# Substitutions in a minibinder modelled against a THEM4 thioesterase

A phenylalanine on a β-strand, flanked by lysines and arginines, marked the site studied on the acyl-coenzyme A thioesterase THEM4 from Chloroflexota. All structures and binding effects described here were computed, and none was measured.

Target, possibly one domain of the protein: MVAVPRVTLNTDLNEGLCFGCGQNNPIGLKLVFTRDGDSVRTEYTPDKAYQGWPGLLHGGILGCLLDEAMSNVAYNTGNTCLTASIEIRLRQPVRVEETLVVTARVTRHRKKLIETEGKVCLKDGTVIAEATAKQFIAENQAGKPDRVRETRRHV

Starting binder, 87 residues: HHNPSIPLERLMEMISIVLNNFTPEAAERMIELLDQIIDEYTLEEKAEILELLNEIDDLVEASGKSDEKKAEIQAAIDSMNDIVARV

The two are predicted to dock like this:
């Protein structure tokens, strides 16, 4: 939005109800990632409530798993990031209640730009979905007392 | 959706010209312009500008310019990075 006032990012995770990792979000995925070097990993078993076609996991949930993992690993660089773009490939359908292994890693970090990739696999290594993202390090403007938000097209 | 006052491709070309033909005065004017218009661009467009700045930074680092000149150009690049990435 042209002339939209800048927002102040609230990075206190205890105040948020993130759909991906928020432990207090009653409809959230409640993901908890473990770190392994430049990578993160979680296991997730989708509830039947997240199906699209009967019995099959909604493709949007695969997208959320990937976005959350890539955002998580980007945050491990010590930076608050905004996703500028995400590209997702859905390789195979998967059933609800099937346990998924979700991983992501930073592929490049240069100045304000971070690039990441993510995968969703079955435990046997079968790739279900994959993605890449471009994220940039965002900082609140110095001296701003509170955030202001206008009409918009995103968030 | 917004059409920025300077098309992204043209803005990136202007940045490249200013940094490749560096003078402190031209860089300062470019920084002022960027500060005025950056909020017109989408997150994806901002990432493209950051990619360009990284590419130019790599070229400056690999150049045969003096360390003093490299630092001067890279300070301008850092200022542009900060403006583009602000929230």
């Amino acid at each position: 939005m042209v002339a939209v006032p800048r927002v102040t990012l609230n990075t206190d995770l205890n105040e948020g109800l993130c759909f991906g990792c928020g432990q207090n979000n009653p409809i959230g995925l409640k993901l908890v990632f473990t770190r392994d070097g430049d990578s993160v990993r979680t296991e997730y078993t989708p509830d039947k409530a997240y199906q699209g076609w009967p019995g099959l996991l909604h493709g949007g949930i695969l997208g959320c798993l990937l976005d959350e993992a890539m955002s998580n690993v980007a945050y491990n660089t010590g930076n608050t990031c905004l996703t500028a773009s995400i590209e997702i490939r859905l390789r195979q359908p998967v059933r609800v209640e099937e346990t998924l292994v979700v991983t992501a890693r930073v592929t490049r970090h240069r100045k304000k730009l971070i690039e990441t990739e993510g995968k969703v696999c079955l435990k046997d290594g079968t790739v279900i979905a994959e993605a890449t993202a471009k994220q940039f390090i965002a900082e609140n403007q110095a001296g701003k007392p509170d955030r202001v938000r206008e009409t918009r097209r995103h968030v | 959706h917004h059409n920025p006052s300077i098309p992204l491709e043209r803005l990136m070309e202007m940045i490249s010209i200013v940094l490749n033909n560096f003078t402190p005065e031209a860089a300062e004017r470019m920084i002022e312009l960027l500060d005025q218009i950056i909020d017109e661009y989408t997150l994806e467009e901002k990432a493209e500008i950051l990619e360009l700045l990284n590419e130019i930074d790599d070229l400056v680092e690999a150049s045969g310019k003096s360390d003093e000149k490299k630092a001067e150009i890279q300070a301008a690049i850092d200022s542009m990075n900060d403006i583009v990435a602000r929230v």

In the starting model, binder helix 3 lay against that phenylalanine, target Phe136, while the binder's acidic side chains paired with target Arg6, Arg110, Lys111, Lys112 and Lys134. Every substitution was in the binder. Each variant was made from and compared with the reference, the best design up to that point.

## Helix 3 and the flanking contacts

E44I+A47G+E51M was predicted to impair binding severely. No reliable complex emerged. Binder Glu44 had rested on target Ser85, Ala47 had grazed target Ala84 and Leu113, and Glu51 had formed a salt bridge with target Lys134. Methionine cannot keep that bridge and glycine tends to destabilize helices, so either may have contributed.

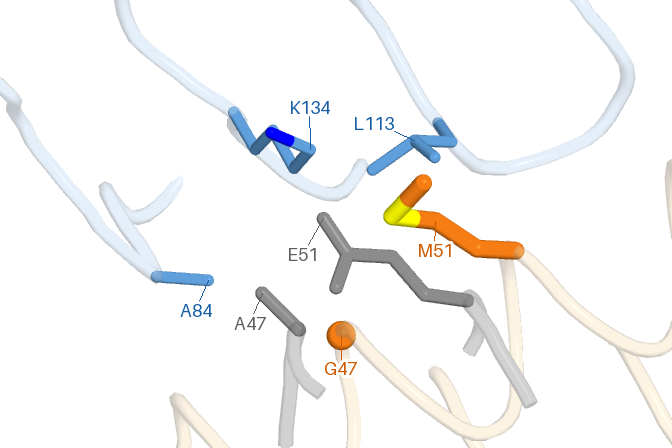
E51M and A47G near target Ala84, Leu113 and Lys134, with old side chains gray, new ones orange and target residues blue. The close-ups each come from a single predicted structure, whose polar contacts are dashed; the text goes by what most predictions agree on, which may be fewer bonds.

E40G+L43A+D82F was also expected to hurt greatly, and left the binder's placement uncertain. Binder Glu40 had no stable contact, but Leu43 had covered target Leu82, Ala84 and Phe136, and Asp82 had paired with target Lys112. The variant plausibly sacrificed both hydrophobic burial and charge pairing.

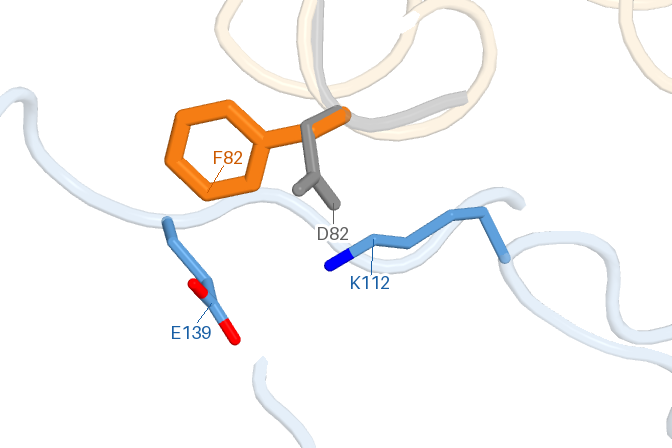
D82F near target Lys112 and Glu139, with the variant laid onto the earlier design's pose.

For E44I+E51L+V87I, the prediction was impaired binding, again without a dependable structure. Leucine removed the charge that had paired with target Lys134. Isoleucine enlarged the binder's terminal Val87, which had sat against target Leu9, Ala138 and Glu139. The individual effects could not be separated.

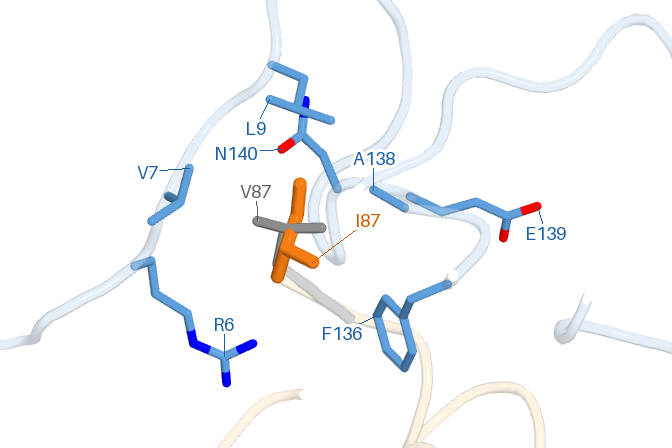
V87I among target Arg6, Val7, Leu9, Phe136, Ala138, Glu139 and Asn140.

## Helix 2 and the target's N-terminal segment

D39H+E40Y was predicted to improve binding. In helix 2, His39 replaced the aspartate's salt bridge to target Arg6 with a hydrogen bond and still packed against it. Tyr40 reached target Ala3, whereas glutamate had held no steady contact. Added ring packing may have outweighed the lost charge pair, although neither substitution was tried alone. This variant became the reference.

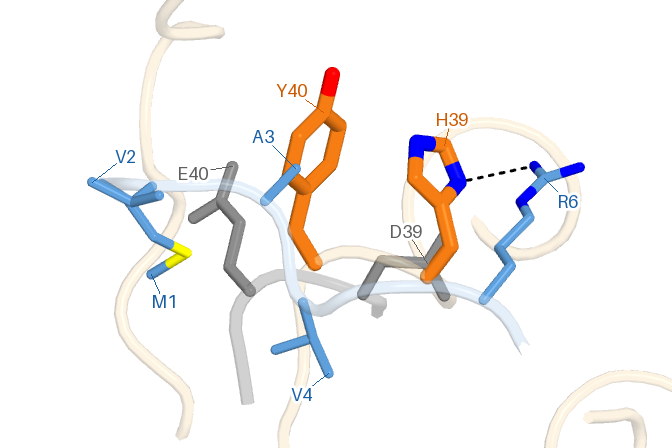
D39H and E40Y beside target Met1 through Val4 and Arg6.

## The strand face and the binder's C-terminus

A47V+D58Q+D78N was expected to hurt. Binder Val47 packed more fully than alanine, against target Ala84, Leu113 and Lys134. However, the salt bridges of binder Asp58 to target Arg110 and Asp78 to target Lys111 gave way to simple packing and a hydrogen bond, respectively. Binder Ser5 also left target Met1, and His39 stopped packing on target Arg6. Neutral amides may have suited this basic patch less well than carboxylates.

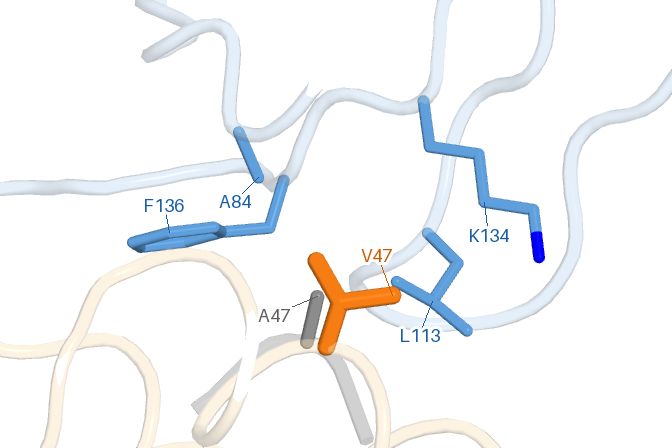
A47V facing target Ala84, Leu113, Lys134 and Phe136.

D82R+V84I+V87R was predicted to impair binding strongly. Binder Arg82 lay against target Glu139 in place of the aspartate's bridge to Lys112. Arg87 kept the backbone hydrogen bond to Glu139 and touched target Ala138, but lacked valine's contacts with target Val7, Leu9 and Leu82. Binder Ile84 only brushed target Phe136, which binder Ala85 now met, and packing on the target's N-terminal segment was lost. Positive charge probably fitted poorly beside a lysine and a nonpolar patch.

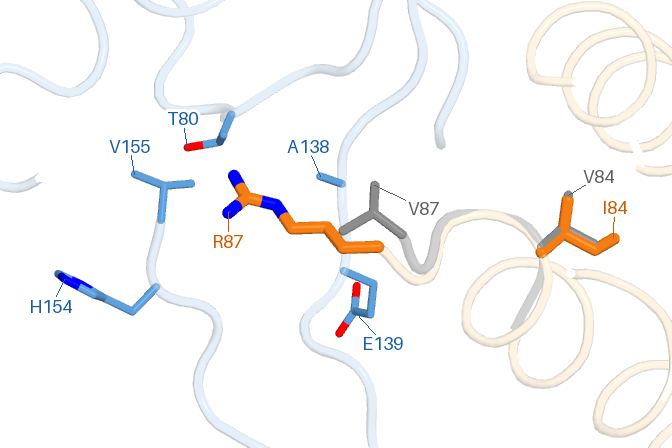
V87R and V84I with target Thr80, Ala138, Glu139, His154 and Val155, the old binder laid onto the new pose.

L50V alone was expected to hurt considerably. In helix 3, leucine had spanned target Lys112 and Phe136, whereas the shorter valine reached only Lys112. New contacts of binder Leu43 with target Leu82 and binder Val84 with Phe136 did not compensate. Position 50 appeared to need enough reach to meet the ring.

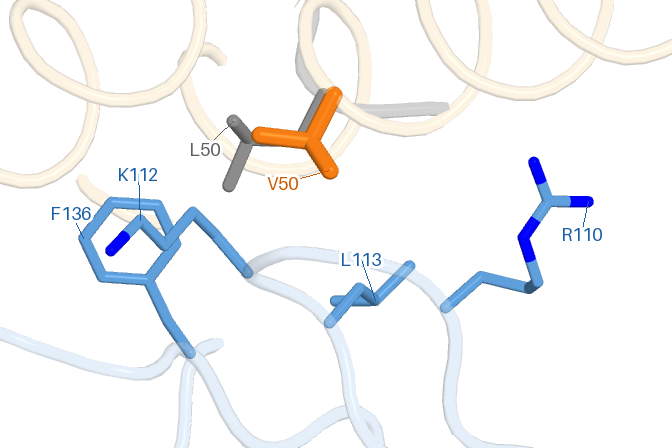
L50V near target Arg110, Lys112, Leu113 and Phe136.

A large impairment was predicted for L43F+E51V+V87F, and its binding mode was unresolved. Phenylalanines replaced binder Leu43, which had lain on target Ala84 and Phe136, and Val87, which had met target Val7, Leu9 and Leu82. Crowding was possible at either place, and Val51 could not pair with target Lys134.

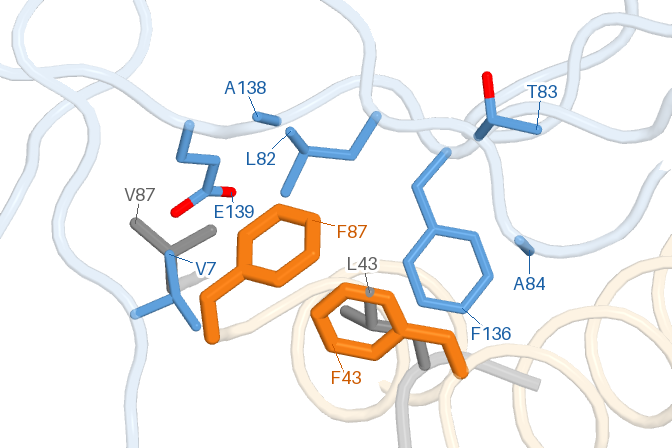
V87F and L43F among target Val7, Leu82, Thr83, Ala84, Phe136, Ala138 and Glu139.

L50F alone was expected to help. Like leucine, binder Phe50 contacted target Lys112 and Phe136, but its broad ring probably covered the lysine's aliphatic stem and the target ring better. Binder Asp57 gained packing on target Arg110, and Glu51 no longer lay close to the like-charged target Glu115. The reference now carried D39H+E40Y+L50F.

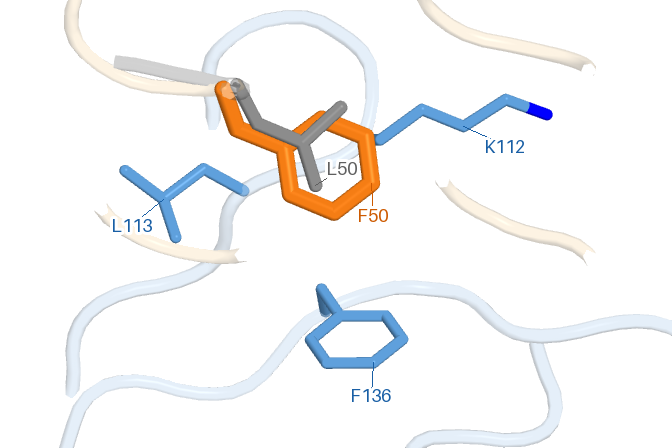
L50F against target Lys112, Leu113 and Phe136.

E51V+A85K was predicted to impair binding sharply, and could not be positioned with confidence. Valine again removed the bridge to target Lys134. Binder Ala85 had packed on target Lys112 and hydrogen-bonded to the Glu139 backbone, so a lysine there may have brought like charges together.

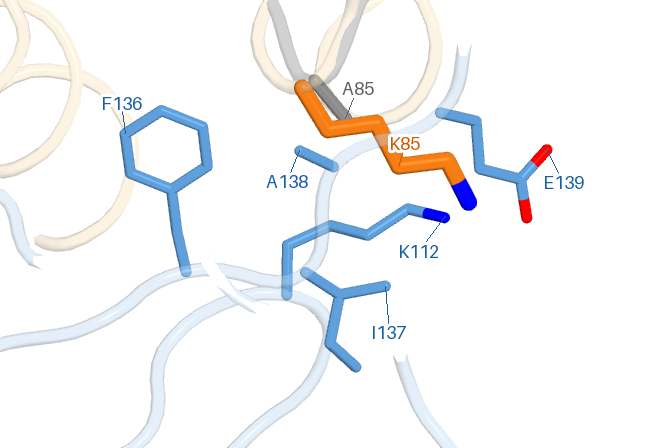
A85K near target Lys112 and Phe136 through Glu139, with the variant laid onto the earlier design's pose.

Y40W+E51R was expected to hurt. Binder Trp40 added target Met1 to the Ala3 contact, but Arg51 lost the bridge to target Lys134 and scarcely reached Leu113. Binder Glu48 took over the lysine, while packing of Asp57 on target Arg110 and Val87 on target Asn140 disappeared. The charge reversal was a likely, though unisolated, cause.

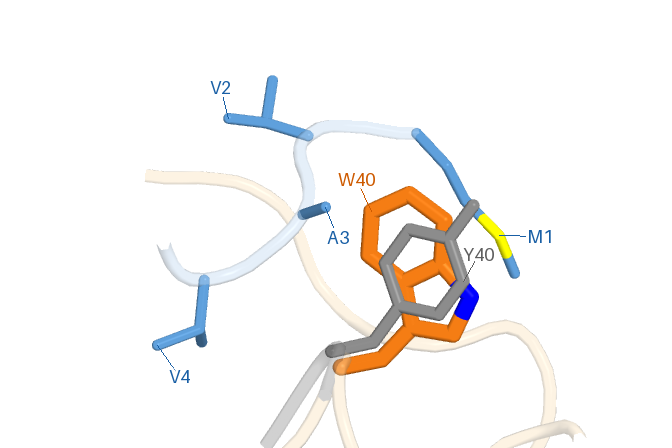
Y40W beside target Met1, Val2, Ala3 and Val4.

With A47E+N54L+V87N, predicted binding was heavily impaired and no trustworthy arrangement was found. Leucine could not reproduce the hydrogen bond from binder Asn54 to the target Arg110 backbone. Glu47 introduced charge near target Ala84 and Leu113, and Asn87 replaced a nonpolar partner of target Leu9. Any of these could have been costly.

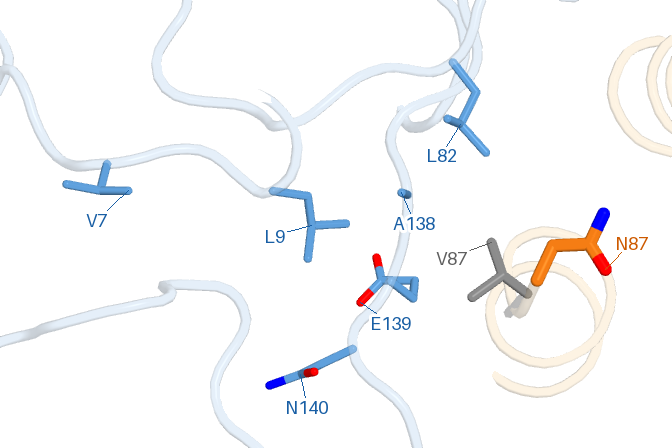
V87N among target Val7, Leu9, Leu82, Ala138, Glu139 and Asn140.

## Around target Phe136

L43W+A47F+F50Y was expected to hurt badly, and the complex was poorly defined. These successive turns of helix 3 had faced target Ala84, Leu113, Lys112 and Phe136. Enlarging them together may have prevented the helix from seating on the strands.

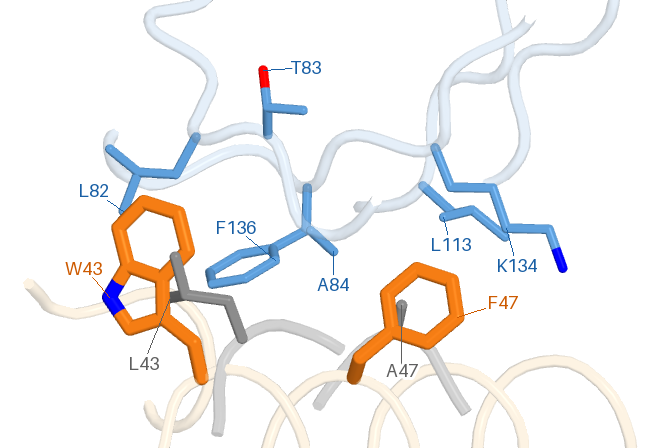
L43W and A47F facing target Leu82, Thr83, Ala84, Leu113, Lys134 and Phe136.

L43M+F50L was predicted to impair binding greatly. Both residues kept their target partners, with Met43 adding Leu82 and Leu50 adding Leu113. Binder Asp57 gained a bridge to target Lys111, and Val87 exchanged target Asn140 for Leu82, but Glu51 again approached target Glu115. Losing the ring at position 50 fitted the direction of the change, although the contacts did not explain its size.

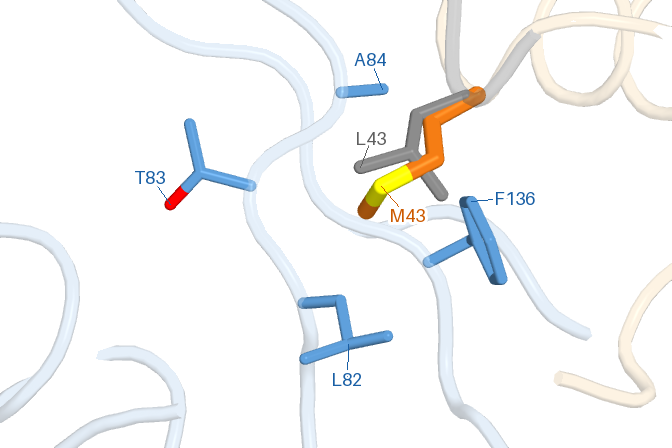
L43M near target Leu82, Thr83, Ala84 and Phe136.

## The edges of the interface and helix 3

I6L+Y40F left predicted binding essentially unchanged, and the reference was kept. Binder Leu6 lost isoleucine's faint touch on target Met1, while Phe40 packed on both Met1 and Ala3. The tyrosine hydroxyl therefore seemed dispensable.

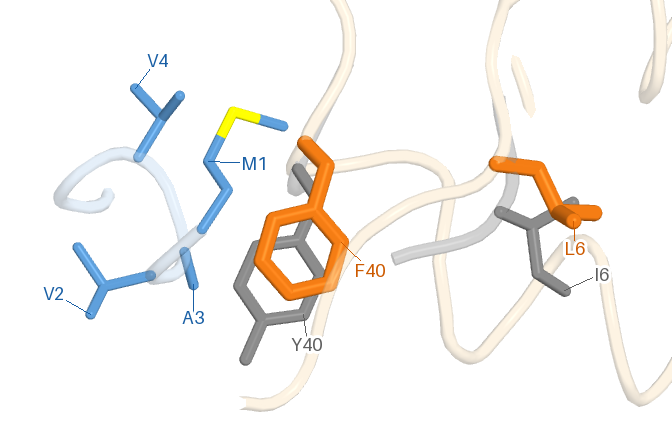
Y40F and I6L beside target Met1 through Val4.

L43F+F50H was expected to hurt substantially, and yielded no credible bound structure. Both binder positions had packed on target Phe136. Phenylalanine may have been too bulky at 43, and histidine too small or polar at 50.

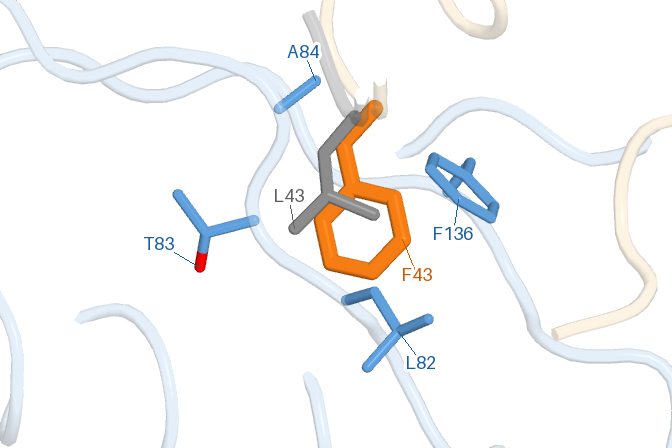
L43F near target Leu82, Thr83, Ala84 and Phe136.

Y41W+D58Y+N81Q was likewise predicted to impair binding markedly, with its position on the target left in doubt. Binder Tyr41 had contacted target Met1, Asn81 had rested on target Lys112, and Asp58 had bridged to target Arg110. Loss of that bridge was one possible cause.

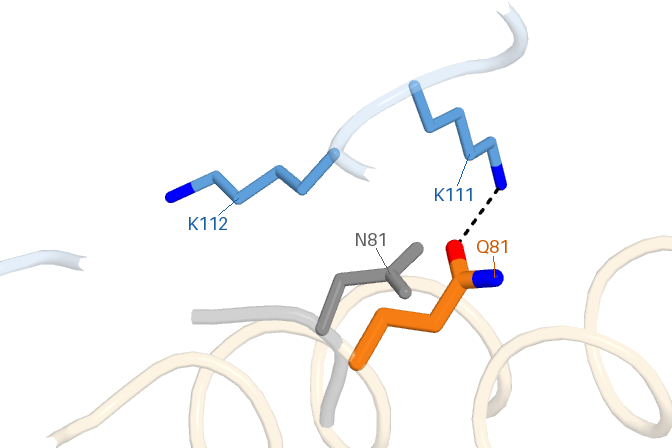
N81Q beside target Lys111 and Lys112.

M12K+A85T+R86E was predicted to improve binding. Binder Thr85 kept alanine's Lys112 contact and backbone bond to Glu139, and added packing on target Ile137 and Glu139. Binder Arg86 had only skimmed target Glu139 and Gln141, whereas Glu86 packed on Gln141 and formed a salt bridge with target Arg147. Position 12 held no steady contact before or after. These gains plausibly outweighed the lost packing of binder Asp57 on target Arg110 and Val87 on target Asn140, though no substitution was isolated. The variant became the reference.

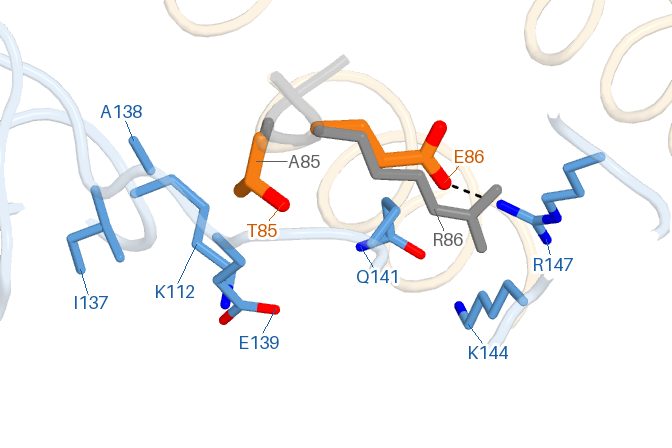
A85T and R86E with target Lys112, Ile137, Ala138, Glu139, Gln141, Lys144 and Arg147.

## The interface as a whole

The best design carried M12K+D39H+E40Y+L50F+A85T+R86E. Its interface was modelled with confidence, and it was predicted to bind far better than the starting binder.

Best design: HHNPSIPLERLKEMISIVLNNFTPEAAERMIELLDQIIHYYTLEEKAEIFELLNEIDDLVEASGKSDEKKAEIQAAIDSMNDIVTEV

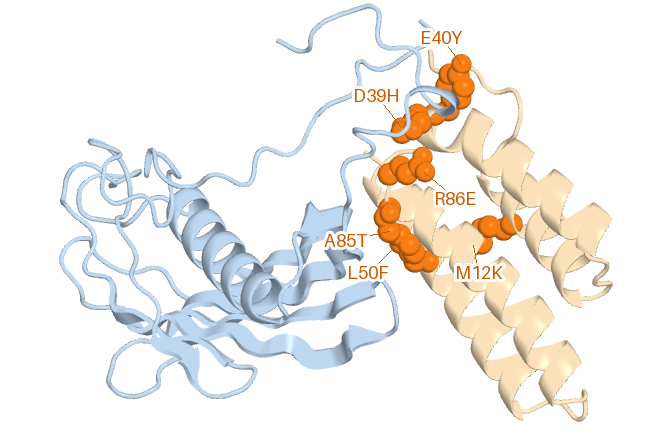
The whole final complex, with the target pale blue, the binder pale orange and side chains that differ from the start as orange spheres.

The predictions favored a hydrophobic center on target Phe136, with leucine at binder position 43 and phenylalanine at 50, the only gain traced to a single substitution. Around it they favored acidic side chains: Glu51 for target Lys134, Asp57 and Asp58 for Arg110, Asp78 for Lys111, Asp82 for Lys112 and Glu86 for Arg147. Binder Asn54 supplied a hydrogen bond to the Arg110 backbone, and compact Thr85 and Val87 bonded to the Glu139 backbone. His39 suited target Arg6, accompanied by an aromatic residue at 40, although Tyr40 was not among the main contacts of the best design.

The models disfavored shortening position 50. On the less direct evidence of combined substitutions, they also disfavored bulky rings at 43 and 47, replacing Val87, removing the acids at 51, 58, 78 or 82, and placing positive charge opposite the target's lysines.